Client: My target is the thioredoxin domain-containing protein EC-YbbN from Enterobacteriaceae, possibly just one domain of it: MLASQFGLRAIPTVYLFQNGQPVDGFEGPQPEEAVRALLDKFLPREEELKAQQALALMEEENYAEALPLLKDAWQLSNQESQIGLLLAETLIALHRSDEAETVLKTVPLQDQDTRYQGLVAQIELLKKPPTRRKFSNCSSR

The starting binder is this nanobody: QVQLQESGGGLVQPGGSLRLSCAASGSTIDRYFVGWYRQPPGKQREWVATITDRGATAYADSVKGRFAISRDNAKNTVYLQMNDLKPEDTAVYYCNAYRLYDSSWGQGTQVTVSS

The predicted pose of the binder on its target:
Amino acid sequence: MLASQFGLRAIPTVYLFQNGQPVDGFEGPQPEEAVRALLDKFLPREEELKAQQALALMEEENYAEALPLLKDAWQLSNQESQIGLLLAETLIALHRSDEAETVLKTVPLQDQDTRYQGLVAQIELLKKPPTRRKFSNCSSR
Amino acid sequence: QVQLQESGGGLVQPGGSLRLSCAASGSTIDRYFVGWYRQPPGKQREWVATITDRGATAYADSVKGRFAISRDNAKNTVYLQMNDLKPEDTAVYYCNAYRLYDSSWGQGTQVTVSS
């Protein structure tokens, strides 16, 4: 029951408050489906929740646990670029550069910023075979 | 949020060198990707170089072999060494720091390459 969502001004009346301000509401009794629909307007989307959870895991360098959340969030968001960049970063940290490259190919030109450019560079660095030190004296590392 | 201040710009003759600095404050830069951008007179801002938190680098074709980006996390600073400067390198140079969703820009430093 959503009685905890806010104070009632007239019975039966339901108002939804955010930061102390009324943002929506009902007047009169409502079926559960209408109440649920009202709340869905203000709840975060599933991909946003998964991305926020993944960001916390990435901050702790727990890329293994972040990966499934980012894959789900990326699919749910229809391949939103900022989530794709987080997914690629996570894949690179897990040494899965081929998969990261596939994700980066979906990023449109207008979203190819500092983050994108650095991730491409890190993939190139990870693809370099180990070299005998005697023959390598210039690298992009 | 990290704050950035560029320095090291100036007037230089063709073929000369300059080193730009991007000094960070408010937060350490060590986990940030840092990019250099430039805006030539009357033109759009364009990407120049990027360095990742792990030291991987990338360069625009127009500057490869002439510019080198580096970082010194102990000084909380990223550098752009610019060699063999050409008149087309004349621009306001900006640095940009990016981490997760956090992004910051500096105010820019003028580089003028002229006889």

Where does it sit?

Consultant: On a mostly helical surface. Numbering runs sequentially along each chain, without an antibody scheme. The binder's Phe33, Tyr37, Trp47, Asn96, Tyr98 and CDR2 loop cover the target's stretch from Thr114 to Leu125. Binder Leu100 and Tyr101 reach a hydrophobic patch around target Leu55, while binder Arg31 and Arg99 engage target Glu59. All structures and outcomes here are computed and scored by a model, not measured.

Client: What does the first step, R31I in CDR1, do?

Consultant: Predicted affinity decreases sharply. Binder Arg31 donates a hydrogen bond to the backbone of target Glu59. An isoleucine side chain cannot, which may explain the loss, though the variant cannot be placed reliably. The starting design remains the baseline.

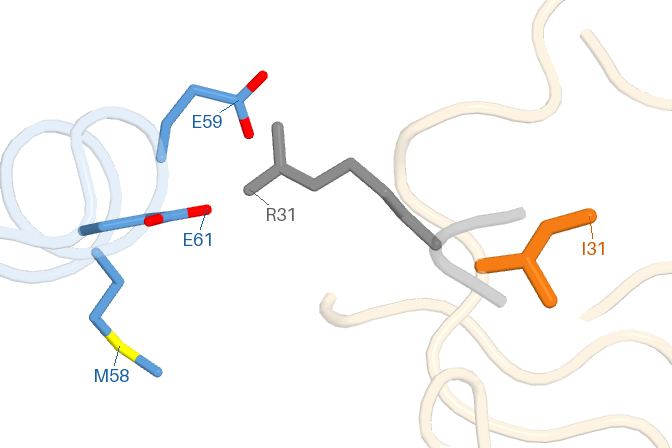
R31I laid onto the earlier pose, with the old side chain gray, the new one orange and target Met58, Glu59 and Glu61 blue. These views use one predicted model apiece and draw its polar contacts as dashes; the text goes by what most predictions agree on, which may be fewer bonds.

Client: And an aromatic ring there, R31F?

Consultant: It scores far below the baseline, with an uncertain pose. Neither hydrophobic replacement stands in for arginine, suggesting that this acidic edge of the target prefers a positively charged hydrogen-bond donor.

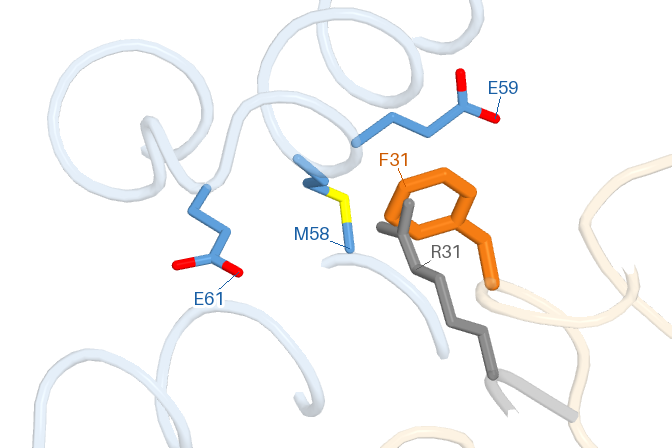
R31F beside target Met58, Glu59 and Glu61.

Client: How about T57L in CDR2?

Consultant: Predicted binding is essentially unchanged. Threonine and leucine both only graze target Ala121, so the extra hydrophobic surface appears to find little to cover. The binder keeps Thr57.

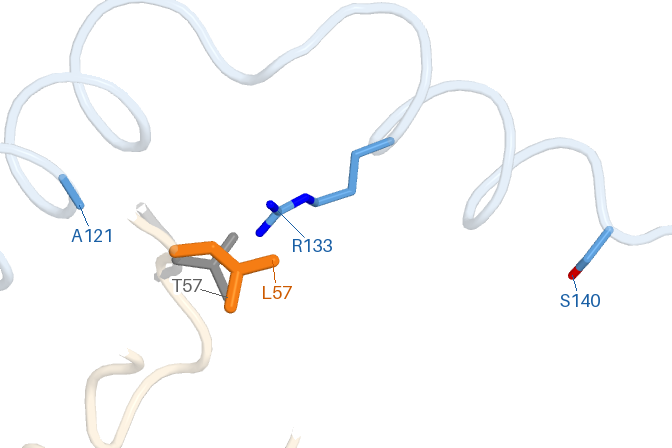
T57L with target Ala121, Arg133 and Ser140.

Client: What about a smaller residue, T57A?

Consultant: That is predicted to diminish binding greatly, and the binder's placement becomes doubtful. Threonine's marginal contact with target Ala121 does not explain this. Since leucine is tolerated, the position may need some bulk to support CDR2.

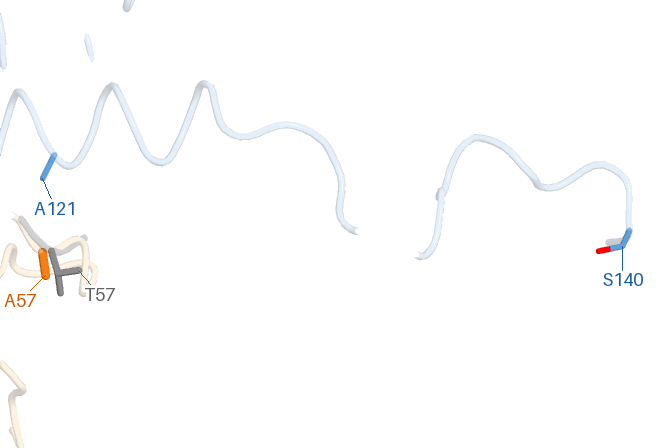
T57A with target Ala121 and Ser140.

Client: In CDR3, how does L100I fare?

Consultant: It is far inferior by the score. Binder Leu100 rests against target Leu55 and Met58, and its backbone hydrogen-bonds to target Arg115. The variant gives no dependable structure. Isoleucine is equally large but branches next to the backbone, so it might disturb both the fit and that bond.

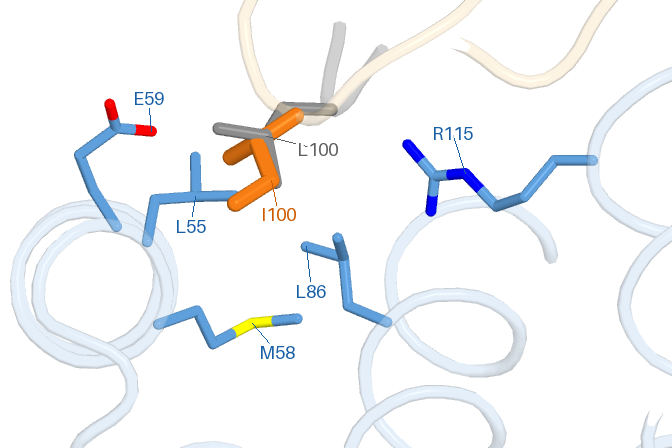
L100I among target Leu55, Met58, Glu59, Leu86 and Arg115.

Client: What happens with F33Y in CDR1?

Consultant: Predicted binding is reduced. Binder Phe33 lies across target Arg115, Gly118 and Leu119, where glycine's lack of a side chain lets a ring approach the helix closely. An added hydroxyl may be hard to accommodate there, although the variant's pose is too uncertain to tell.

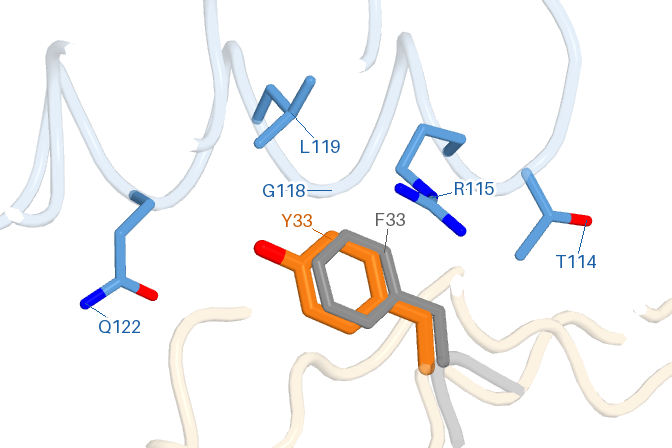
F33Y with target Thr114, Arg115, Gly118, Leu119 and Gln122.

Client: And Y101I in CDR3?

Consultant: It scores above the starting design and becomes the baseline. Binder Tyr101 touches target Leu55, Gln82 and Leu86, whereas Ile101 retains only Leu55. The contacts alone do not explain the gain. Perhaps a compact aliphatic group suits this hydrophobic patch better than a large ring with a polar tip.

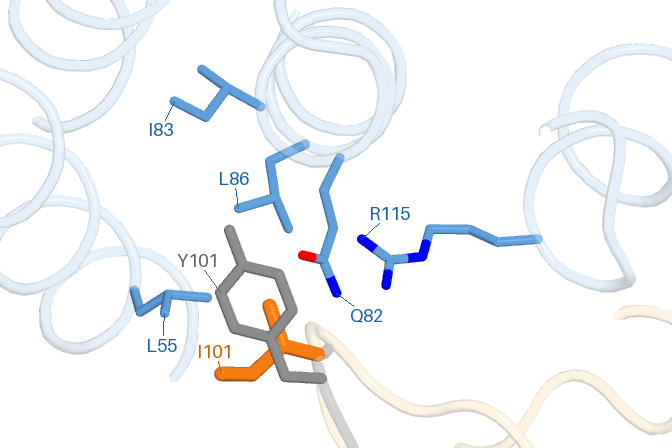
Y101I with target Leu55, Gln82, Ile83, Leu86 and Arg115.

Client: With Ile101 carried forward, what does L100G do?

Consultant: Predicted affinity decreases steeply, and no trustworthy pose emerges. Glycine removes the side chain that meets target Leu55 and Met58, and may loosen the backbone that bonds to target Arg115. Together with L100I, this suggests that leucine's bulk and shape both matter.

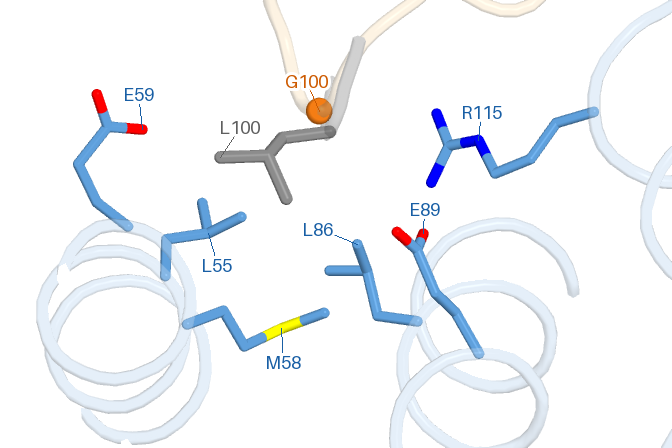
L100G laid onto the earlier pose, with target Leu55, Met58, Glu59, Leu86, Glu89 and Arg115.

Client: How does V34H in CDR1 compare?

Consultant: It scores far below the baseline. Binder Val34 only brushes target Thr114, and the histidine variant cannot be positioned with confidence, so contacts say little. This residue usually points into a nanobody's core, where a larger polar ring could unsettle neighbouring Phe33.

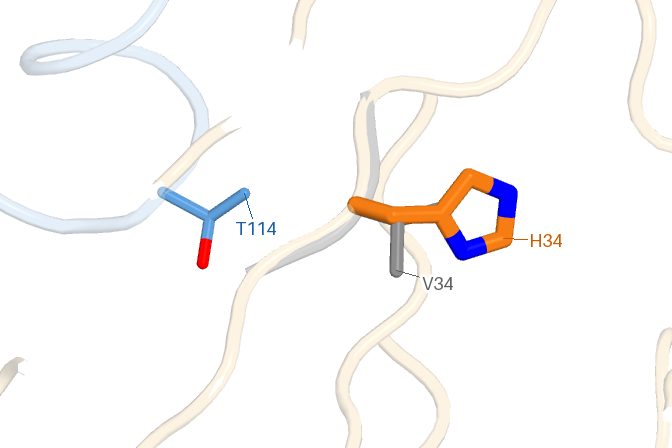
V34H laid onto the earlier pose, with target Thr114.

Client: What of R99T in CDR3?

Consultant: Predicted binding is strongly reduced. Binder Arg99 forms a salt bridge with target Glu59, and threonine has neither the charge nor the reach to reproduce it. That is the likely cause, though the variant's geometry is unreliable.

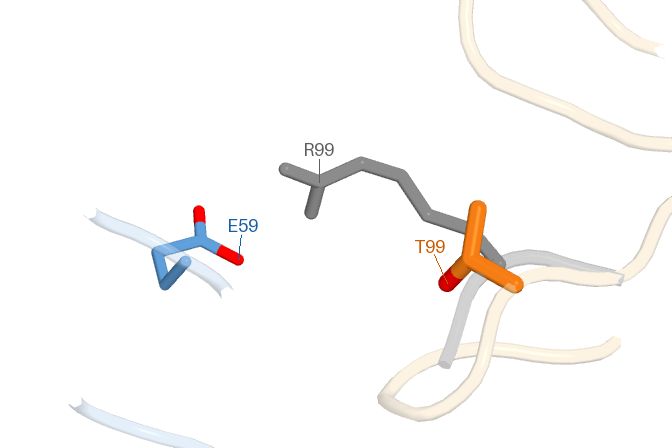
R99T laid onto the earlier pose, with target Glu59.

Client: Back in CDR1, what does F33D give?

Consultant: A design far inferior by the score, with no convincing placement. Aspartate removes the ring covering target Arg115, Gly118 and Leu119 and brings a charge that is costly to bury. The nearby arginine apparently does not compensate. With F33Y, this points to a preference for a wholly nonpolar ring.

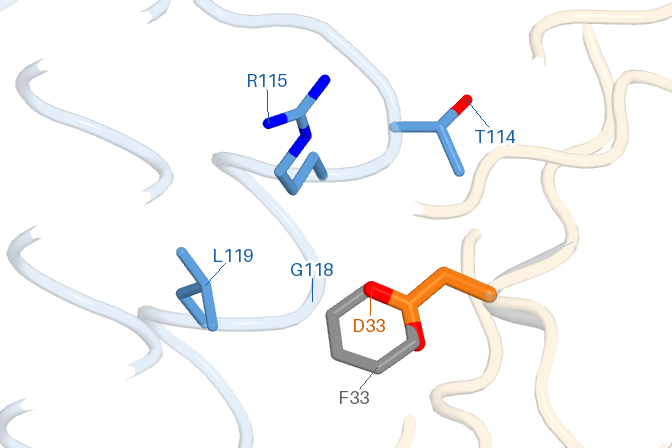
F33D laid onto the earlier pose, with target Thr114, Arg115, Gly118 and Leu119.

Client: And next door, V34R?

Consultant: Predicted affinity decreases greatly. The binder adopts another pose, in which Arg34 has no consistent target partner to replace valine's light touch on target Thr114. As with histidine, a large polar residue probably fits poorly in an inward-facing position.

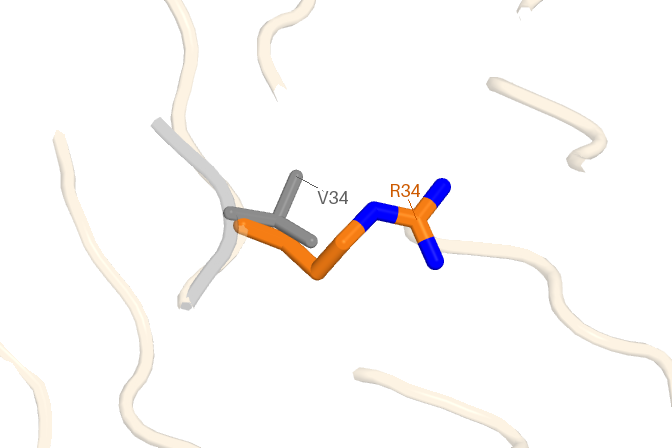
V34R with the old binder laid onto the new pose and no target residue near enough to draw.

Client: What does R54V in CDR2 do?

Consultant: It is predicted to boost binding, and joins Y101I in the baseline. Both arginine and valine lie against target Gln122, so no new contact accounts for the gain. Valine may provide the same contact without the cost of restraining a long, charged side chain.

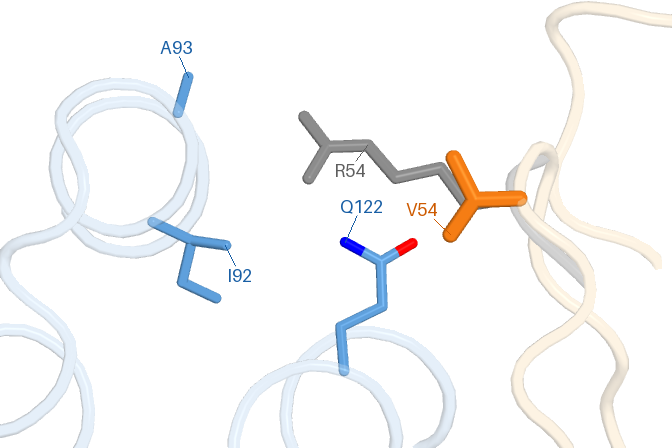
R54V with target Ile92, Ala93 and Gln122.

Client: How about N96F at the base of CDR3?

Consultant: That step scores far below the new baseline. Binder Asn96 hydrogen-bonds to target Thr114, whereas Phe96 makes no lasting contact and the binder sits differently. The ring cannot supply that bond and probably crowds a spot suited to a small polar group.

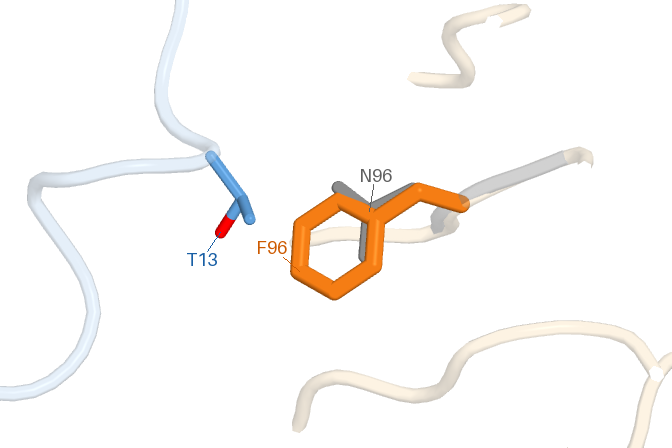
N96F with the old binder laid onto the new pose, showing target Thr13.

Client: And Y98Q, in the same loop?

Consultant: Predicted affinity increases, so the replacement is kept. Binder Tyr98 leans against target Thr114 and Arg115. Gln98 still touches Thr114, and adds hydrogen bonds to target Asp113 and the backbone of Arg115. Its flexible amide, both donor and acceptor, seems to satisfy polar groups that the ring leaves unused.

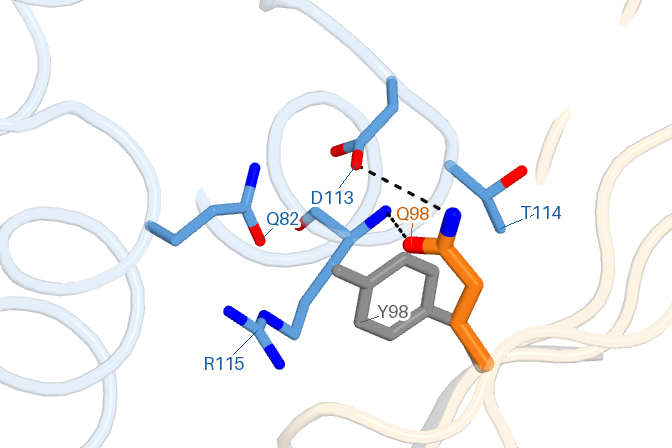
Y98Q with target Gln82, Asp113, Thr114 and Arg115.

Client: Which design is best overall?

Consultant: R54V+Y98Q+Y101I, which scores far above the start and has a confidently predicted interface. Its sequence is: QVQLQESGGGLVQPGGSLRLSCAASGSTIDRYFVGWYRQPPGKQREWVATITDVGATAYADSVKGRFAISRDNAKNTVYLQMNDLKPEDTAVYYCNAQRLIDSSWGQGTQVTVSS

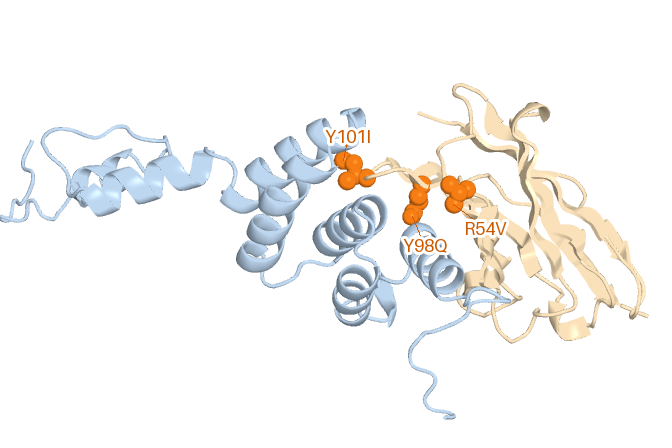
The final complex, with the target pale blue, the binder pale orange and the R54V+Y98Q+Y101I side chains as orange spheres.

Client: So what does this target want from a binder?

Consultant: The predictions favor hydrogen-bonding side chains around target Asp113 to Arg115, supplied by binder Tyr37, Asn96 and Gln98. Beside them, they favor the nonpolar ring of binder Phe33 over target Gly118. Binder Trp47 and Thr50 meet target Gln117, and binder Thr52 and Ala56 meet target Gln122, though those four positions and Tyr37 are untested. At binder position 54, also against Gln122, compact valine is preferred to arginine.

The patch around target Leu55 favors aliphatic residues, specifically binder Leu100 and Ile101. The acidic edge favors arginines: in the final model, binder Arg99 pairs with target Glu59, and binder Arg31 now forms a salt bridge with target Glu61.

On the binder, the predictions argue against removing those two arginines, adding polarity at 33, placing large polar residues at 34 or a bulky ring at 96, shrinking 57 to alanine, and altering the shape of Leu100, even to its isomer.